# Mutating a nanobody against a helix-turn-helix protein

The target was a DNA-binding helix-turn-helix protein from Actinomycetes, or possibly one domain of it.

Target sequence: MSDTSEFEDRSSDWKTGTWPQKLWREAVGETIREARTERGDRLTDVAERAGVSTQYLSEIERGLKDPSSEVLHAVSGALDLTTREVTRRSSELIECATARLEVFLAA

Starting nanobody, numbered sequentially along the chain: QVQLQESGGGLVQAGGSLRLSCKASGITFSTYDMTWYRQAPGKERELVALILSFNVTYTVDSVKGRFTISRDNVQNTVYLEMNNLKPEDTAVYYCNAETRSGDEDYWGQGTQVTVSS

The two are predicted to dock like this:
Amino acid sequence: MSDTSEFEDRSSDWKTGTWPQKLWREAVGETIREARTERGDRLTDVAERAGVSTQYLSEIERGLKDPSSEVLHAVSGALDLTTREVTRRSSELIECATARLEVFLAA
Amino acid sequence: QVQLQESGGGLVQAGGSLRLSCKASGITFSTYDMTWYRQAPGKERELVALILSFNVTYTVDSVKGRFTISRDNVQNTVYLEMNNLKPEDTAVYYCNAETRSGDEDYWGQGTQVTVSS
């Protein structure tokens, strides 16, 4: 009855410990947006290279959708990134934001 | 002297289970991101699962729900639990350790996993 493993199967491709899934999804989206902006690419150009609609890529960047592993691989490749790099950058965004919050609350 | 030593591969029938281990030495293991890759004959090496130094994990869709990556920073070991194995999982599995900056990485020698029908 209290089998928590079944609930974990409903999470996204990432398992983030104590971080809320919404926060994680938003961080992944922001990582993708930052990489695109740094390259000077338009949303439409990246979506075309990744084989997804512009609207879907926009939703990913805004943290509204979790991409499949195939879509994530394609979007990452369109930005010259790997899944590991996207995951690491997203974790760093959350870690940085969490550290700032912790300093604020301790003050 | 950095070394990654993989173990736990072998021959298993479809539907069976294996646990791969990768023991690291010569690094500050707790600060490394660990990734399992696999490569079937004639195919490109592909990511299977990763676990960051923060225990954030990612698993590709083709093995999601069947494979679980974990790490033990006391034993300096990363694991890949493989359940409900299928013939298409047959490959050499490689352990990779990478710094958070991505400026250094290390590879194991690989361990063969063969899944018979």

All structures and binding outcomes here came from predictions, and none was measured.

1. V56I was predicted to weaken binding relative to the starting nanobody, the first template. In the binder's CDR2, V56 had rested against the target's W19 and W24. Isoleucine adds only one carbon and stays hydrophobic, but the variant could not be placed reliably, so its contacts offered no explanation.

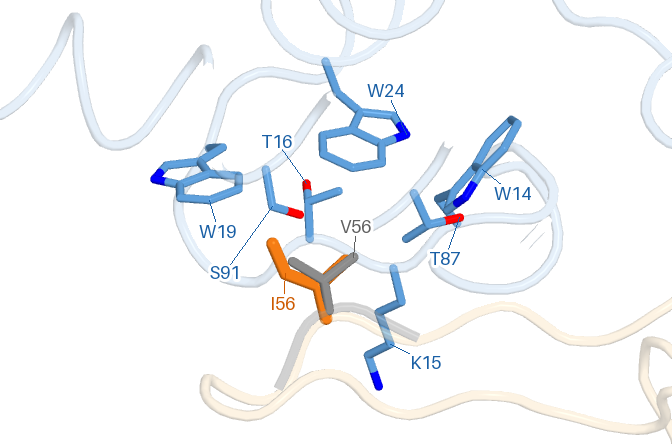
V56I laid onto the template's pose near target W19 and W24, with the old side chain gray, the new one orange and target residues blue. Dashes in these pictures mark polar contacts in a single prediction; the text goes by what most predictions agree on, which may be fewer bonds.

2. With D33E, the nanobody was expected to bind far more loosely. D33 in CDR1 had formed a salt bridge with target R84, and the variant had no dependable pose. Glutamate keeps the charge but extends it by a methylene, suggesting that reach mattered here.

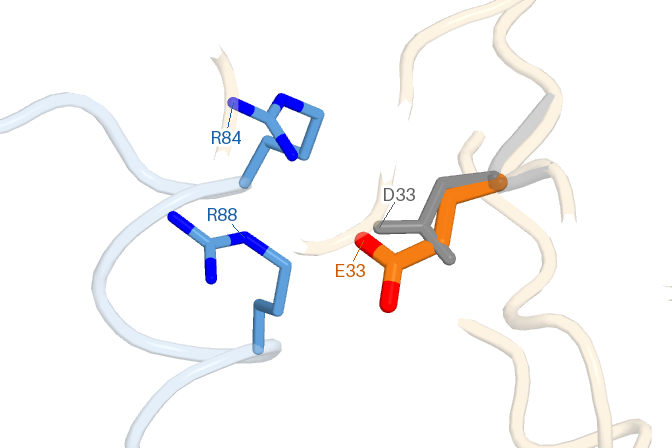
D33E overlaid on the template's pose, with target R84 and R88.

3. For G102E, the model returned severely impaired binding. G102 in CDR3 had only grazed target R84 and R88. An acid might seem to suit those arginines, but no clear pose emerged. Glycine's small size or backbone freedom may have been needed.

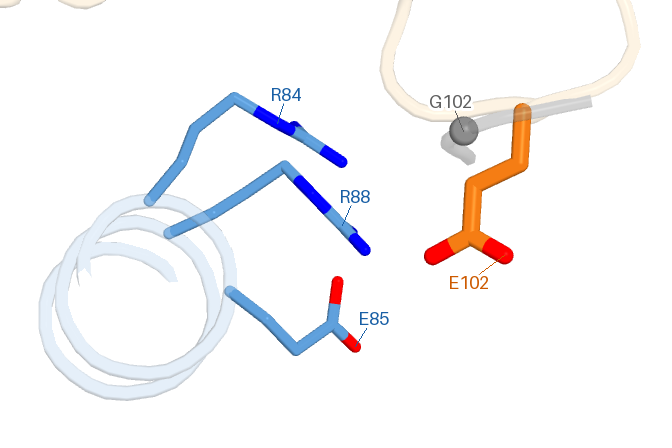
G102E overlaid on the template's pose, with target R84, E85 and R88.

4. Variant V56F had much lower predicted affinity than the template. Valine's packing against target W19 and W24 gave way to an uncertain placement. Aromatic rings can pair well with tryptophan, but this one was probably too bulky.

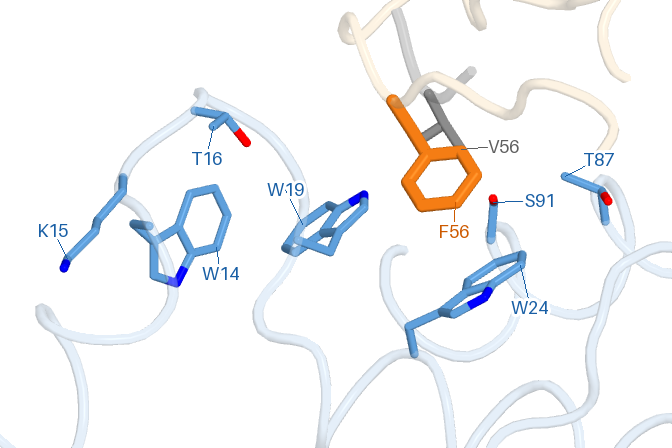
V56F beside target T16, W19 and W24.

5. T57N weakened the modelled interaction. T57 in CDR2 had made no lasting contact with the target, and the variant's pose was unreliable, so the contacts left this loss unexplained.

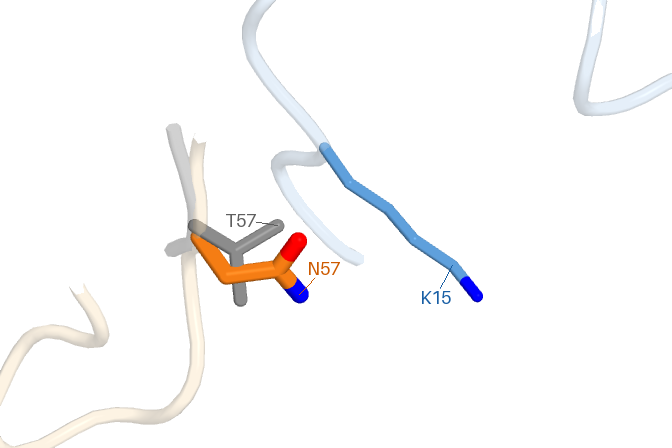
T57N overlaid on the template's pose, with target K15.

6. With V56Q, predicted binding was far looser, and the complex had no convincing arrangement. Glutamine put a polar amide where valine had met target W19 and W24, which suggested that this patch preferred a hydrocarbon partner.

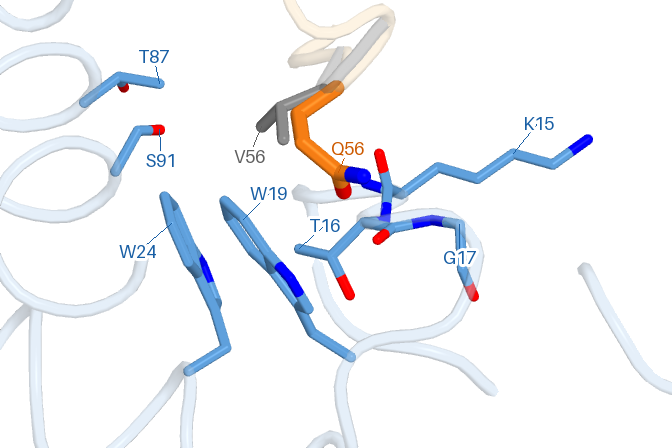
V56Q overlaid on the template's pose, with target T16, W19 and W24.

7. The prediction for L52F was sharply impaired binding. L52 in CDR2 had lain against T87 on a target helix, whereas the variant could not be positioned with confidence. A broad, rigid ring may not have fitted leucine's space.

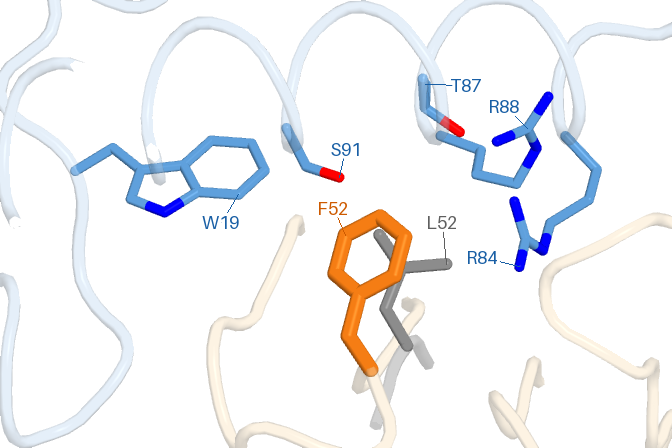
L52F among target R84, T87, R88 and S91.

8. Variant Y58W fell far below the template in computed affinity. Y58 in CDR2 had packed against target L72 and T83, and its replacement yielded no trustworthy pose. Tryptophan is larger and lacks the hydroxyl, and either difference could have mattered.

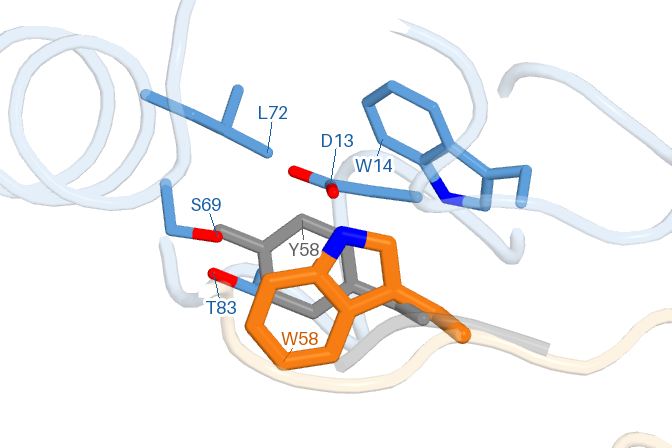
Y58W near target S69, L72 and T83.

9. R100S strengthened the predicted interaction and was carried into the template. R100 in CDR3 had made a salt bridge with target E95 and a backbone hydrogen bond to target R88. Serine instead packed against R88, while its backbone bonded to target R84. Removing a long, positive side chain beside two arginines plausibly outweighed the lost salt bridge.

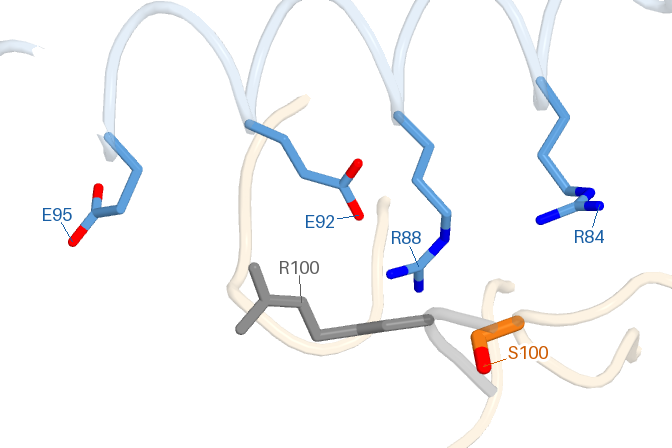
R100S with target R84, R88 and E95.

10. With D33E, retried on the new template, the nanobody was again expected to bind far more loosely. D33 now lay against target R84 and formed salt bridges with both R84 and R88. Glutamate once more gave no reliable pose, reinforcing the inference that the charge needed precise placement.

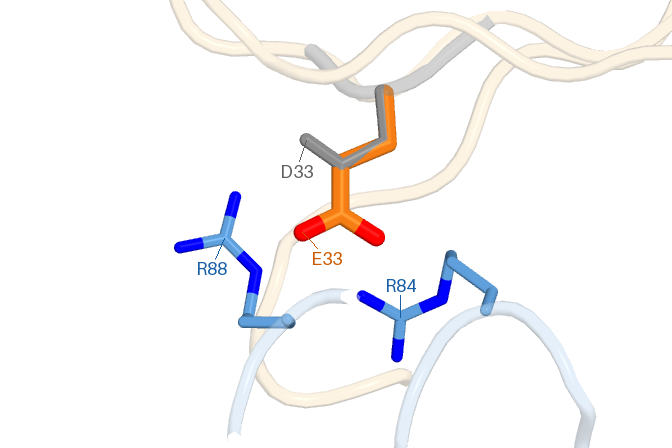
D33E overlaid on the R100S template's pose, with target R84 and R88.

11. For Y58L, the model indicated impaired binding. Tyrosine had contacted target L72 and T83 and, in this template, hydrogen-bonded to target S69. Leucine met target T87 instead, and the binder's framework residue D61 lost a hydrogen bond and its packing with S69. The tyrosine thus seemed to steady contacts beyond its own.

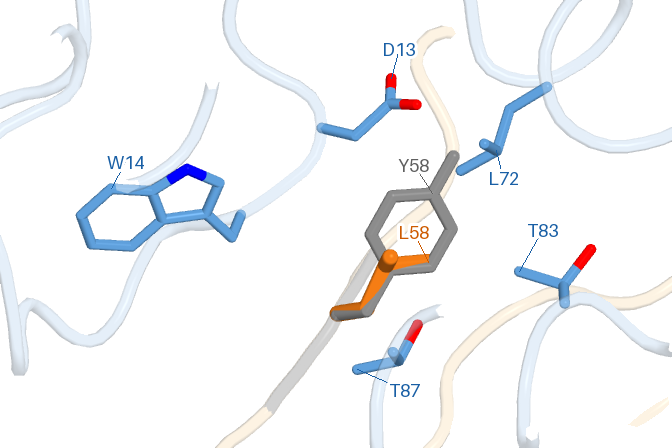
Y58L with the old binder laid onto the new pose, near target L72, T83 and T87.

12. Variant L50Y had far lower predicted affinity. L50 in CDR2 had nestled against target T83, R84 and T87, and the variant found no well-defined pose. That site probably had little room for a large ring with a polar tip.

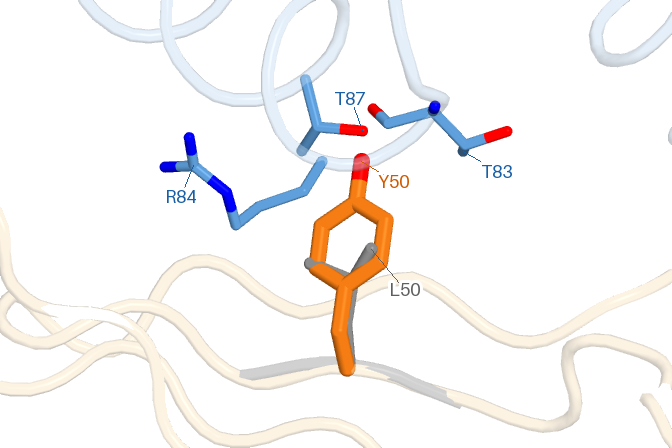
L50Y overlaid on the template's pose, with target T83, R84 and T87.

13. S53D left the modelled interaction about the same and was not kept. S53 in CDR2 had only brushed target R88, while aspartate formed a salt bridge with it. The cost of stripping water from both charges may have cancelled the benefit.

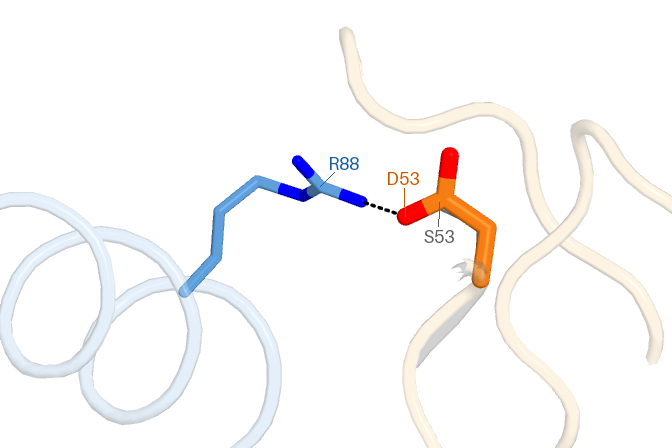
S53D beside target R88.

14. With F54I, the nanobody was predicted to bind more tightly, and the mutation joined R100S in the template. F54 in CDR2 had pressed against target S91, whereas isoleucine only skimmed target W19, R88, S91 and E95. These light contacts did not explain the gain, though losing the ring may have let neighboring residues settle.

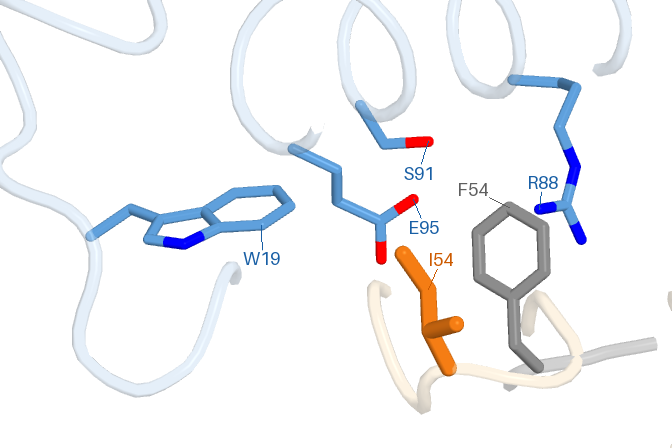
F54I near target W19, R88, S91 and E95.

15. The computed result for L52A was greatly impaired binding. Leucine had been packing against target T87 and R88, and the alanine variant had no credible placement. Alanine was presumably too short to reach them. Together with L52F, this pointed to a narrow size preference.

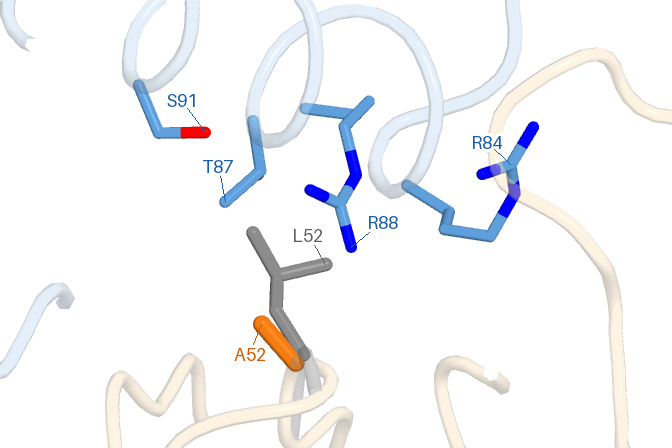
L52A overlaid on the template's pose, with target T87 and R88.

16. Variant Y58V showed much lower modelled affinity, with an uncertain pose. By now Y58 touched target D13, W14, L72 and T83 and hydrogen-bonded to target S69. A short, branched valine was unlikely to span that surface and had no hydroxyl to offer.

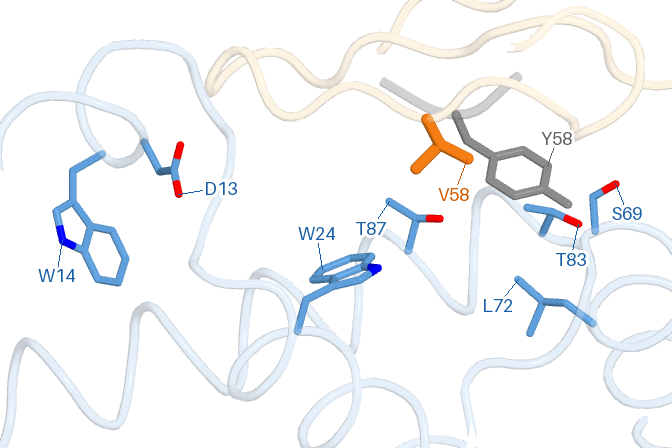
Y58V among target D13, W14, S69, L72 and T83.

17. D33Y greatly weakened the predicted interaction, leaving no secure pose. Aspartate had paired with target R84 and R88, and neutral, bulky tyrosine could not reproduce those salt bridges. Alongside D33E, this suggested a need for a side chain both short and acidic.

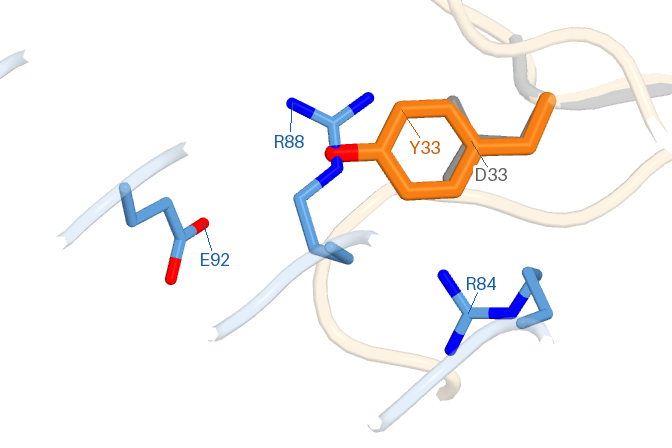
D33Y overlaid on the template's pose, with target R84, R88 and E92.

18. With T57P, binding was expected to be looser. In this template, T57 shared a backbone-to-backbone hydrogen bond with target K15, which disappeared with proline, a residue lacking an amide hydrogen. Binder S53 also lost its hydrogen bond to target R88, V56 its packing with target W24, and Y58 its packing with target D13. A new backbone bond from binder S100 to R88 apparently could not offset this disturbance of CDR2.

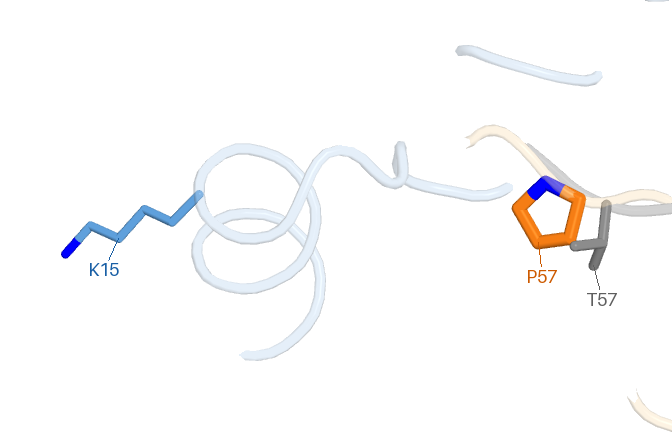
T57P beside target K15.

19. For V56I, retried on the template carrying R100S and F54I, the model returned improved binding, and the mutation was kept. Isoleucine met target T16, W19 and W24, just as valine had in this template, so the contacts alone did not explain the reversal from step 1. The intervening mutations may have seated CDR2 so that the extra carbon fitted, although neither could be singled out.

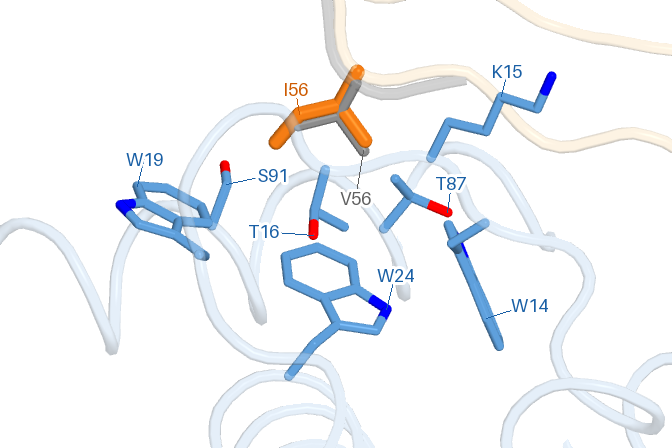
V56I with target T16, W19 and W24.

The best design combined F54I, V56I and R100S. It was predicted to bind far better than the starting nanobody, and its interface was modelled with confidence.

Final sequence: QVQLQESGGGLVQAGGSLRLSCKASGITFSTYDMTWYRQAPGKERELVALILSINITYTVDSVKGRFTISRDNVQNTVYLEMNNLKPEDTAVYYCNAETSSGDEDYWGQGTQVTVSS

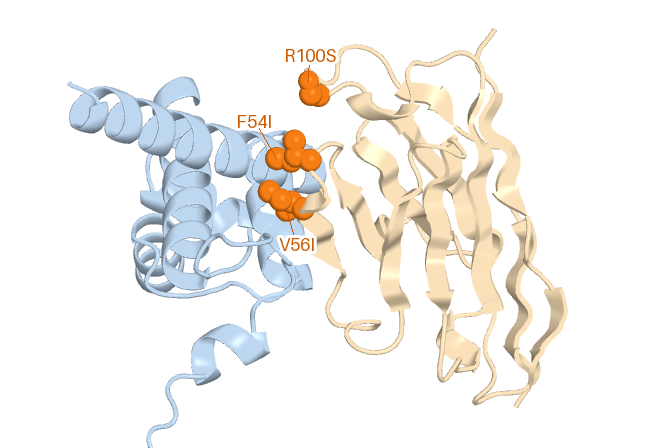
The whole final complex, with the target pale blue, the binder pale orange and the side chains changed by F54I, V56I and R100S as orange spheres.

The predictions favored a binder that accommodated the target's R84 and R88. Aspartate at binder position 33 paired with both, while binder E98 added a salt bridge to R84. A small, neutral serine at 100 was preferred to arginine, but another acid at 53 brought no clear gain.

In CDR2, they favored medium-sized aliphatic side chains: leucines at 50 and 52 against the target helix around T87, and isoleucine at 54. Position 56, facing target W19 and W24, suited a branched hydrophobic residue, with isoleucine ahead of valine only once R100S and F54I were present. Tyrosine outperformed every replacement tried at 58, where it shared target S69 with the binder's framework residues V60 and D61. The backbones of binder T57 and T59 bonded to those of target K15 and D13, respectively.

The changes to avoid, according to the predictions, were aromatic rings at 50, 52 or 56, alanine at 52, glutamine at 56, glutamate or tyrosine at 33, asparagine or proline at 57, and glutamate at 102.